# Nanobody variants against a YecA family protein

The target is a YecA family protein from Roseobacteraceae, possibly a single domain of it.

Target sequence: MDQSDQELDRLNALLHALPAENMPMALSELDGYIVGVLACPEMIPPSEWLPQVWGETGEAEFPDQQSAEETVGAVMAHYNSVVEAITGSLWVEPIY

Starting nanobody, numbered sequentially along the chain: QVQLVESGGGLVQAGGSLRLSCAASGYTSGTLGMGWFRQAPGKEREGVAAMLFFNGEELYADSVKGRFTISRDKGKNTVYLQMDSLKPEDTATYYCAALSATSSIITISQWGQGTQVTVSS

Predicted complex (target, then binder):
């Protein structure tokens, strides 16, 4: 299992730890959501899109402060990895 | 549904400048940005420059860095390619393209018709 698989498994676990009654996003939903946020003619800042990840109301209920920091950090790291993948697919010069 | 219309091509002397325009009818949900591509006779189509709308990032091929500048006029749904210090090797048909993304894979959802740029020595 490579590093990216371990990071995705951790993110998946962190999302599953959120209260199910709030209907937080699954990892597969998060991927599509991030792509949708990025594929917009206007920039959408994290303060506007992150709350939907936690649940339908946008209110976060984390088990503790450490879990909140880890979960937000993992989501943002994944967001950044999607941005890097998108910009990399537009590479117009050979990579050595 | 996006319709793209290029303009601004022509014949210019080496060292000269041209400004290409790509007017879009409107951007739909799912549009990530716009790119410029070019194809010289007998060669494959290659990317030249792109602008991503979500962060304003500009991407350039190494062969055009410092000479070409992409820009956007949001009020007119128009993207421009300013081409300075033109060389004969820049001669090609230039196409604008709408960029879409699914699952971190960029696809071209629409091409323009192309505009010819010819740089004489």
């Amino acid at each position: 299992m490579d590093q990216s698989d371990q990071e995705l498994d951790r993110l998946n676990a962190l999302l599953h730890a959120l209260p199910a009654e709030n209907m937080p996003m699954a990892l597969s939903e998060l991927d599509g959501y991030i792509v949708g946020v990025l594929a917009c003619p206007e920039m959408i800042p994290p303060s506007e899109w992150l709350p939907q990840v936690w649940g339908e109301t946008g209110e976060a209920e984390f088990p503790d402060q450490q879990s909140a920091e880890e979960t937000v950090g993992a989501v943002m790291a994944h967001y950044n990895s999607v941005v890097e993948a998108i910009t990399g697919s537009l590479w117009v010069e050979p990579i050595y | 549904q996006v319709q793209l219309v290029e303009s601004g091509g022509g014949l210019v002397q080496a060292g000269g400048s041209l400004r290409l325009s790509c007017a879009a009818s409107g951007y739909t949900s799912g549009t990530l940005g716009m790119g410029w591509f070019r194809q010289a006779p007998g060669k494959e189509r290659e990317g030249v420059a792109a602008m991503l709308f979500f962060n304003g990032e500009e991407l350039y091929a190494d062969s055009v860095k410092g000479r070409f500048t992409i820009s956007r006029d949001k009020g007119k749904n128009t993207v421009y390619l300013q081409m300075d210090s033109l060389k004969p090797e820049d001669t090609a048909t230039y196409y604008c393209a709408a960029l879409s993304a699914t699952s971190s894979i960029i696809t071209i959802s629409q091409w323009g018709q192309g505009t010819q740029v010819t740089v004489s020595s």

All structures and binding effects here are computed by a model, not measured.

1. F54Q+I105Q changes the binder's CDR2 and CDR3. The starting design has no reliable placement on the target, so neither old residue has assignable contacts. For this variant, binding probably improves, and it becomes the incumbent. Q54 hydrogen-bonds to the backbone of target V37, C40, E42 and I44 and rests against V37, L38, M43 and I44, while Q105 only grazes target I86, S89 and E93. An amide can satisfy exposed backbone where a phenyl ring cannot, but the paired replacements leave the credit unassigned.

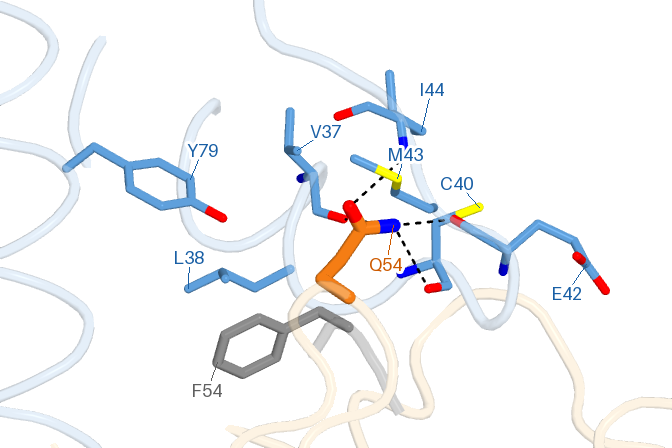
F54Q beside target V37, L38, C40 and E42 to I44, with the old side chain gray, the new one orange and target residues blue. The close-ups each come from a single predicted structure, whose polar contacts are dashed; a bond that most other predictions lack is treated as absent in the text.

2. L32V+S103Y replaces a CDR1 leucine that sits against target L38 and a CDR3 serine that brushes target V35 and I86. Relative to the incumbent, the pair makes the predicted interaction much weaker and is discarded. The model can no longer place the binder reliably. Valine may be too short, tyrosine too bulky, or both.

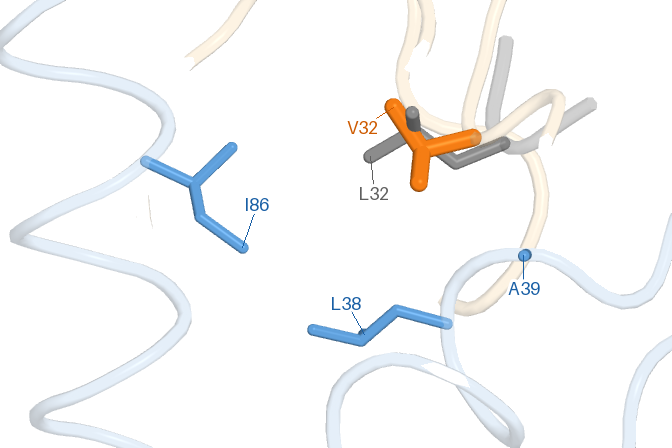
L32V with target L38, A39 and I86.

3. T31I alters a CDR1 residue whose backbone hydrogen-bonds to that of target A39. T31I is expected to weaken binding, so T31 stays. No dependable binding position remains. Isoleucine could in principle make the same backbone bond, so its extra bulk or missing hydroxyl may instead disturb the loop that presents it.

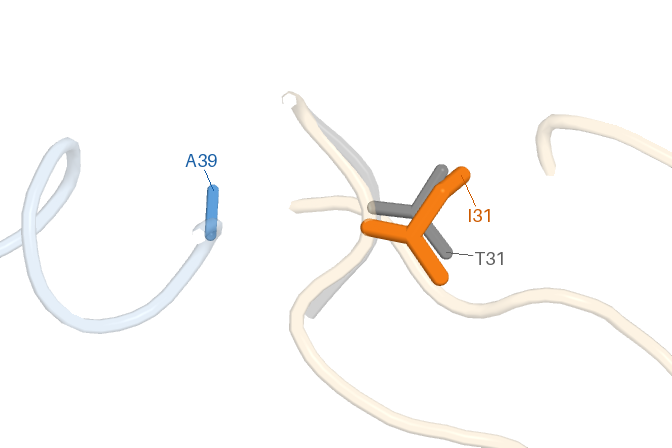
T31I with target A39.

4. S104V replaces a CDR3 serine in light contact with target A85 and I86. The calculations indicate that it disfavors complex formation, and it is dropped. The binder's placement becomes uncertain. Although the neighboring target residues are nonpolar, a branched side chain may suit this stretch of loop less well than a small, polar one.

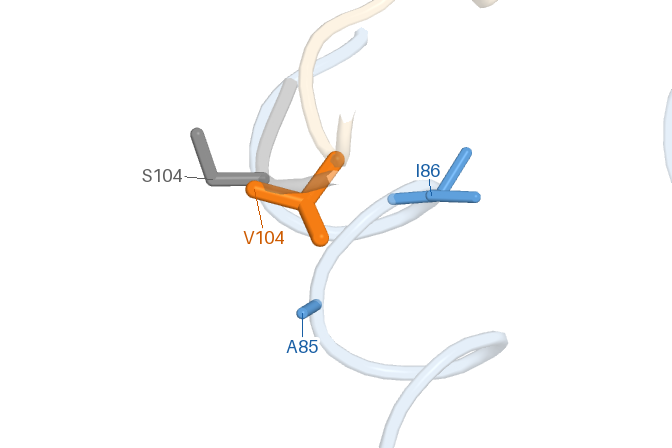
S104V with target A85 and I86.

5. E57H replaces a CDR2 glutamate that only skims target V83. Should the binder carry E57H, its affinity is predicted to fall, so E57 is retained. The model again finds no trustworthy arrangement of the complex. So marginal a contact does not explain the loss.

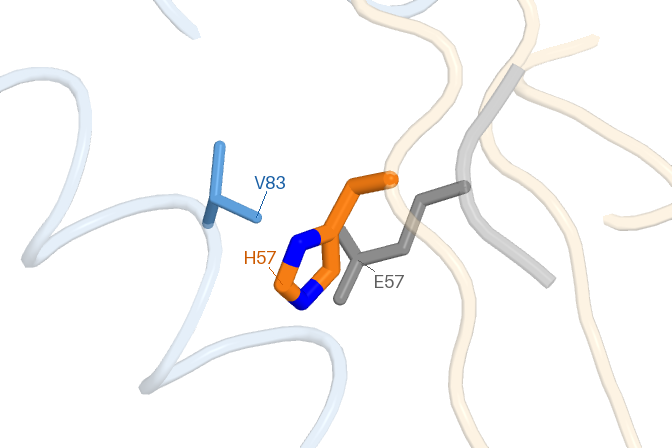
E57H with target V83.

6. L32I swaps the CDR1 leucine lying against target L38 for its isomer. For this variant, binding probably improves, and it becomes the incumbent. I32 contacts both target L38 and A39. Elsewhere, binder A50 gains target L90 and binder S103 gains target D31, while the backbone bond from binder G30 to target A39 and the contact of binder F53 with target P41 disappear. Branching nearer the backbone, at unchanged size, may seat the binder better on this nonpolar helix end.

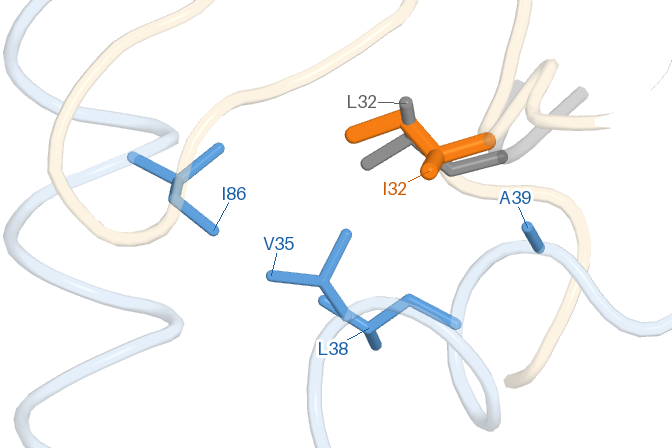
L32I with target V35, L38, A39 and I86.

7. T102S removes a methyl group from a CDR3 residue that grazes target V35 and I86. Relative to the incumbent, it makes the modelled interaction weaker and is not kept. S102 has no persistent target contact, and binder A50, L59 and S103 lose target L90, W91 and D31, respectively. The spread of these losses suggests that threonine helps hold CDR3, and with it the binder, in position.

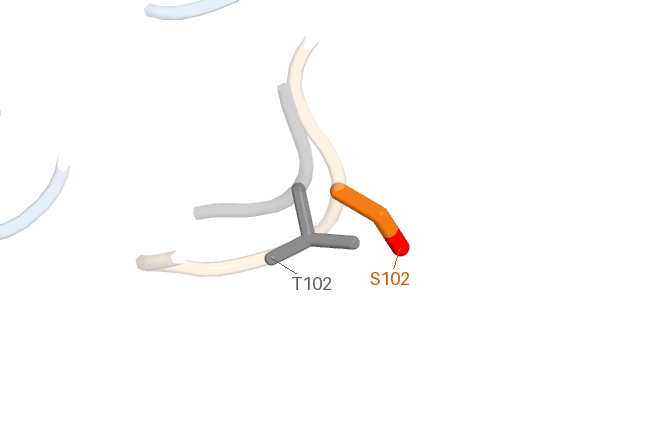
T102S, with no target residue near enough to be drawn.

8. N55L replaces a CDR2 asparagine that has no lasting contact with the target. N55L is expected to improve binding and joins the incumbent. L55 settles against target V83, although binder L52 loses its contact with target T87. Leucine probably covers a nonpolar spot on the helix that the polar asparagine leaves unused.

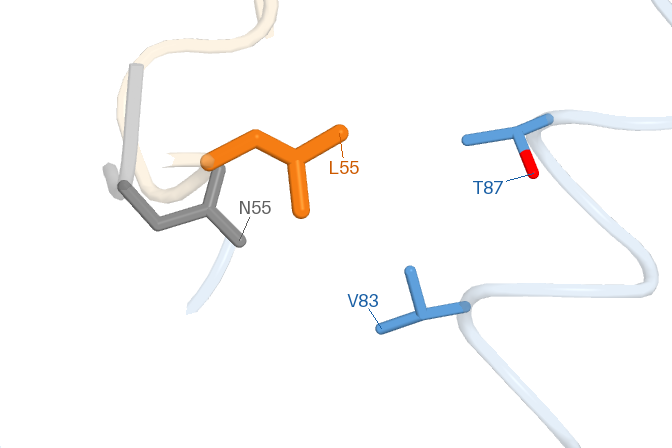
N55L with target V83 and T87.

9. F53N replaces a CDR2 ring that, in the current incumbent, lies against target C40 and P41. The calculations indicate that it favors complex formation, and the variant becomes the incumbent. N53 keeps both contacts and adds a hydrogen bond to the backbone of target C40. This loop seems to reward a polar partner for its main chain more than a large hydrophobic surface.

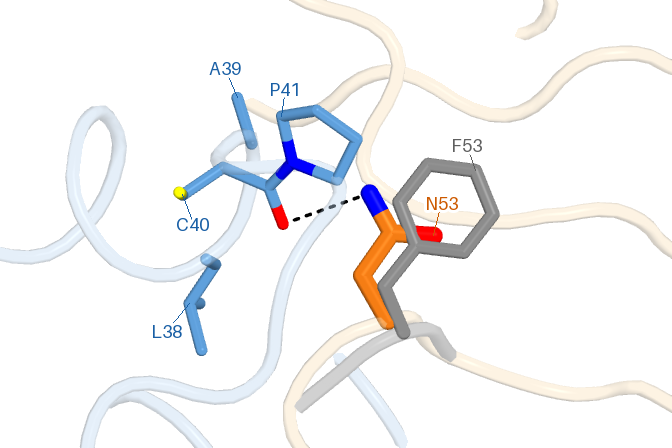
F53N with target L38, A39, C40 and P41.

10. Y27W+I106V changes a CDR1 tyrosine with no stable target contact and a CDR3 isoleucine that rests on target I86 and L90 and hydrogen-bonds through its backbone to target S89. With both replacements, predicted affinity holds about steady, and the incumbent stands. W27 also makes no lasting contact. V106 keeps the bond and lies against target S89 and L90, no longer I86. The preserved backbone bond and nonpolar character may explain the tolerance.

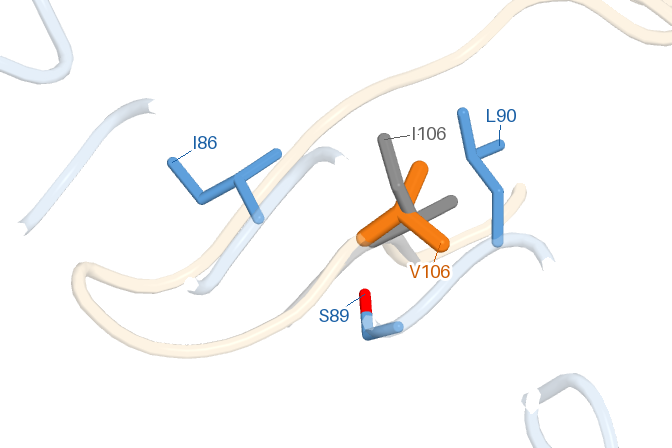
I106V with target I86, S89 and L90.

11. Q54F+S103G replaces the CDR2 glutamine bonded to the backbone of target V37, C40, E42 and I44, along with the CDR3 serine resting on target D31. For this variant, binding probably deteriorates sharply, and both replacements are discarded. F54 makes none of those bonds and lies instead against target L38, V83, I86 and T87, while G103 only brushes target V35 and I86. Binder I32 loses target L38, and binder N53 loses both its bond and its packing with target C40. Losing the hydrogen-bond network is a plausible cause, but the glycine may contribute too.

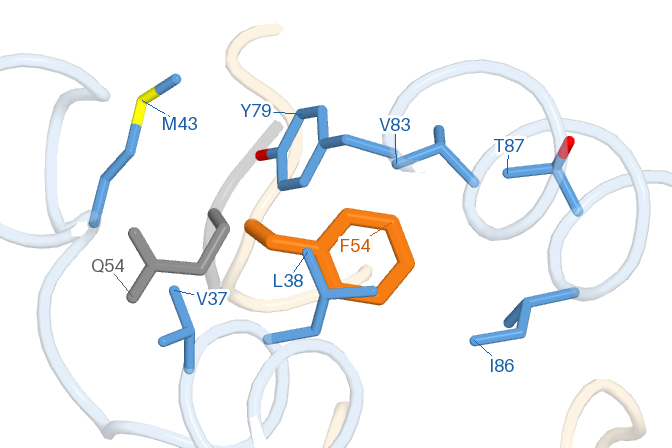
Q54F with target V37, L38, M43, Y79, V83, I86 and T87.

12. Q105E puts a negative charge on a CDR3 residue that skims target I86 and S89. Relative to the incumbent, the predicted interaction is neither clearly stronger nor weaker, so Q105 stays. E105 makes similarly faint contact with target A85, I86 and S89. The position is probably exposed enough for water to accommodate the charge.

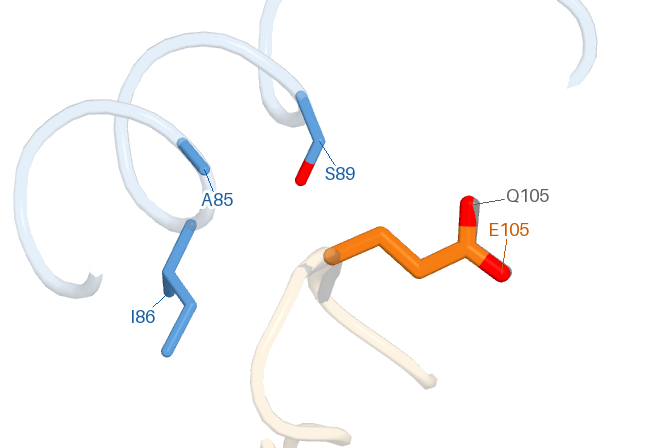
Q105E with target A85, I86 and S89.

13. L55F enlarges the CDR2 residue that sits against target V83. L55F is expected to weaken binding, so L55 remains. F55 still touches V83 and gains no other partner, so the contacts alone do not explain the decline. With leucine favored over both asparagine and phenylalanine, the site appears to prefer a medium aliphatic side chain.

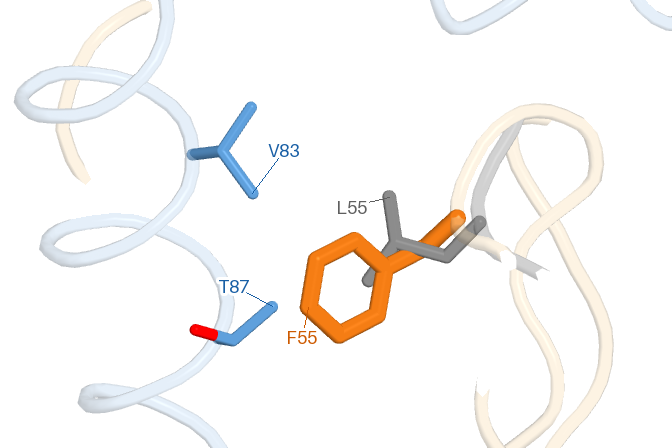
L55F with target V83 and T87.

14. I32L restores the starting residue in CDR1, where isoleucine contacts target L38 and A39. The calculations indicate that it strongly disfavors complex formation, and I32 is kept. L32 reaches the same target residues, but binder N53 no longer packs against target C40, nor binder S103 against target D31. As in variant 6, side-chain shape at this position seems to influence how the neighboring loops meet the target.

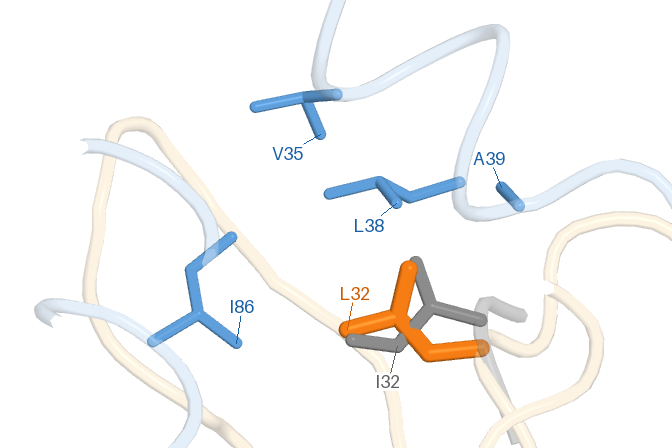
I32L with target V35, L38, A39 and I86.

15. Y27G strips the side chain from a CDR1 position with no persistent target contact. Should the binder carry Y27G, its affinity is expected to stay about the same, and the incumbent is unchanged. G27 has no regular partner either, and the framework contact between binder F37 and target I95 lapses without evident cost. The tyrosine ring seems to contribute little.

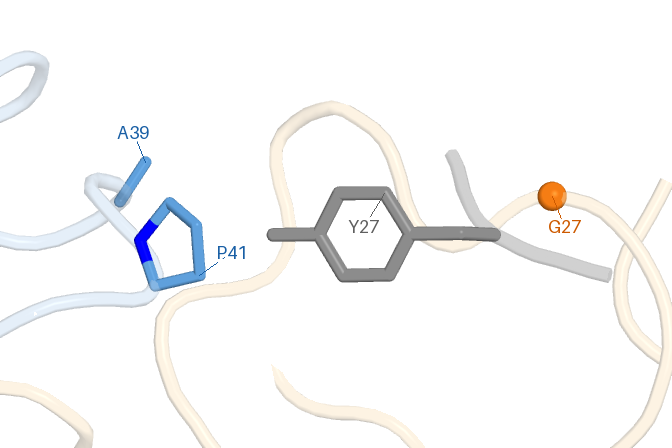
Y27G with target A39 and P41.

16. Q105A shortens the CDR3 glutamine that lightly touches target I86 and S89. For this variant, binding probably persists essentially unchanged, and Q105 stays. A105 grazes the same residues. Since glutamine, glutamate and alanine fare alike, the amide appears unnecessary here, although none of these comparisons tests the original isoleucine.

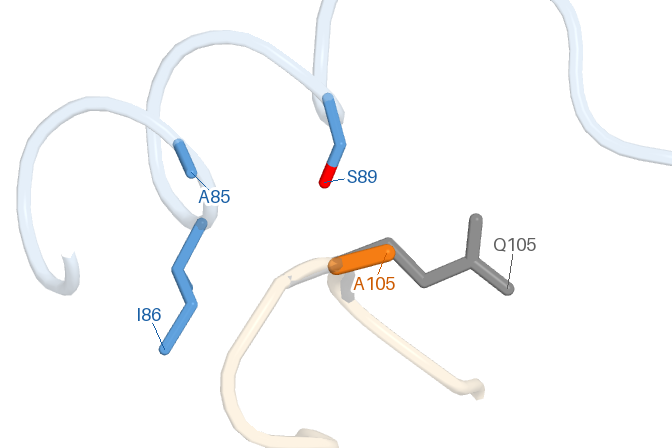
Q105A with target A85, I86 and S89.

17. Q54N shortens by one methylene the CDR2 residue that bonds to the target loop's backbone and packs against target V37, L38 and M43. Relative to the incumbent, it makes the predicted interaction weaker and is dropped. N54 keeps the hydrogen bonds to target V37, C40, E42 and I44 but loses the packing against V37, and binder L55 loses target V83. The shorter side chain may maintain those bonds only by pulling CDR2 out of place, which suggests that reach matters as well as the amide.

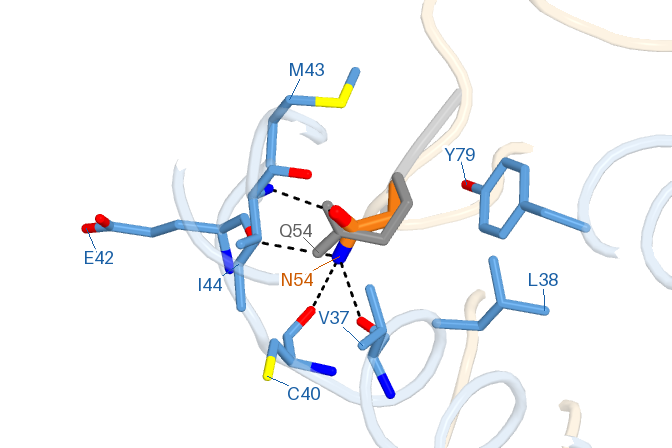
Q54N with target V37, L38, C40, E42, M43, I44 and Y79.

18. L99F enlarges a CDR3 residue that only just reaches target L90. L99F is expected to weaken binding greatly, so L99 is retained. F99 makes fuller contact with L90, but binder framework residues F37 and W111 both lose target I95. The ring may act as a wedge, gaining one local contact while pushing the framework away from the target's C-terminal segment.

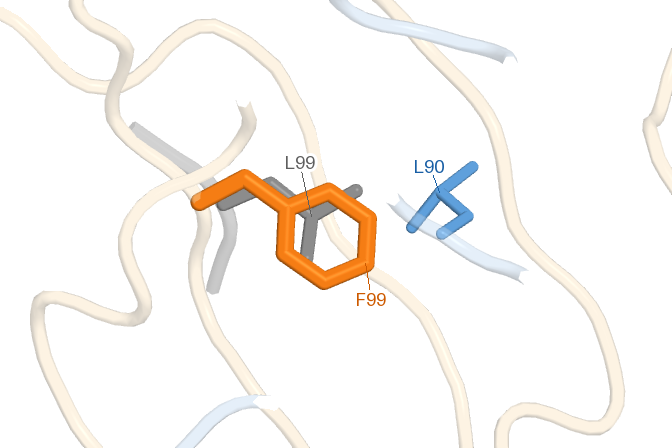
L99F with target L90.

19. Y27W, this time alone, replaces the CDR1 tyrosine that has no sustained target contact. The calculations indicate that it is roughly neutral toward complex formation, and the incumbent stands. W27 likewise finds no consistent partner. Tyrosine, glycine and tryptophan therefore seem interchangeable here, which also suggests that I106V was close to neutral in variant 10.

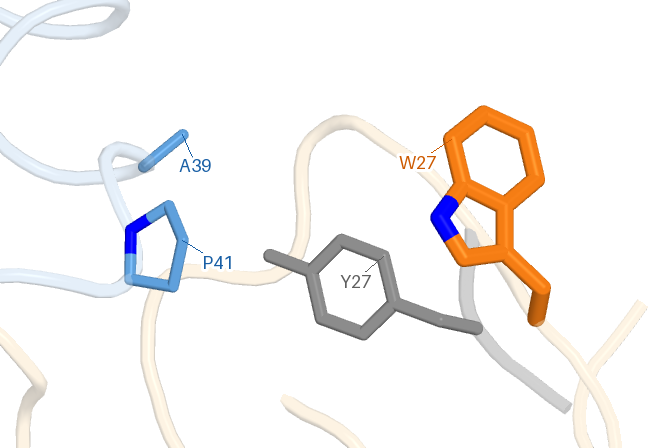
Y27W with target A39 and P41.

The best design overall is variant 9, carrying L32I+F53N+F54Q+N55L+I105Q. It is predicted to bind far better than the start, with a confidently modelled interface.

Final sequence: QVQLVESGGGLVQAGGSLRLSCAASGYTSGTIGMGWFRQAPGKEREGVAAMLNQLGEELYADSVKGRFTISRDKGKNTVYLQMDSLKPEDTATYYCAALSATSSQITISQWGQGTQVTVSS

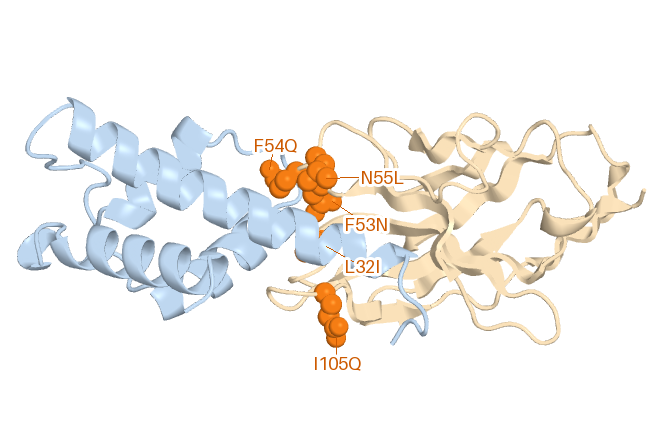
The final complex, with the target pale blue, the binder pale orange and side chains that differ from the start shown as orange spheres.

The predictions favor a binder that offers amides to the exposed target backbone from V37 to I44: asparagine at binder position 53 for target C40, and glutamine, with its longer reach, at position 54. Beside this polar anchor, they favor closely fitted aliphatic side chains, with isoleucine at binder position 32 against target L38 and A39 and leucine at 55 against target V83.

The rest of the modelled interface is mostly nonpolar. Binder A50, L59, A61, A101 and I106 cover the target's I86, T87, L90 and W91, with I106 also bonding through its backbone to target S89. Binder F37, I108 and W111 meet target I95, and binder S103 meets target D31. Binder E46 sits near the like-charged target E93, a possible repulsion that remains untested.

The predictions argue against phenylalanine at binder positions 53, 55 and 99, leucine at 32 and asparagine at 54. They also favor keeping binder T31, E57, T102 and S104, where the single replacements tried all do worse even though the side chains make little direct contact. Binder positions 27 and 105 appear to be the freest to vary.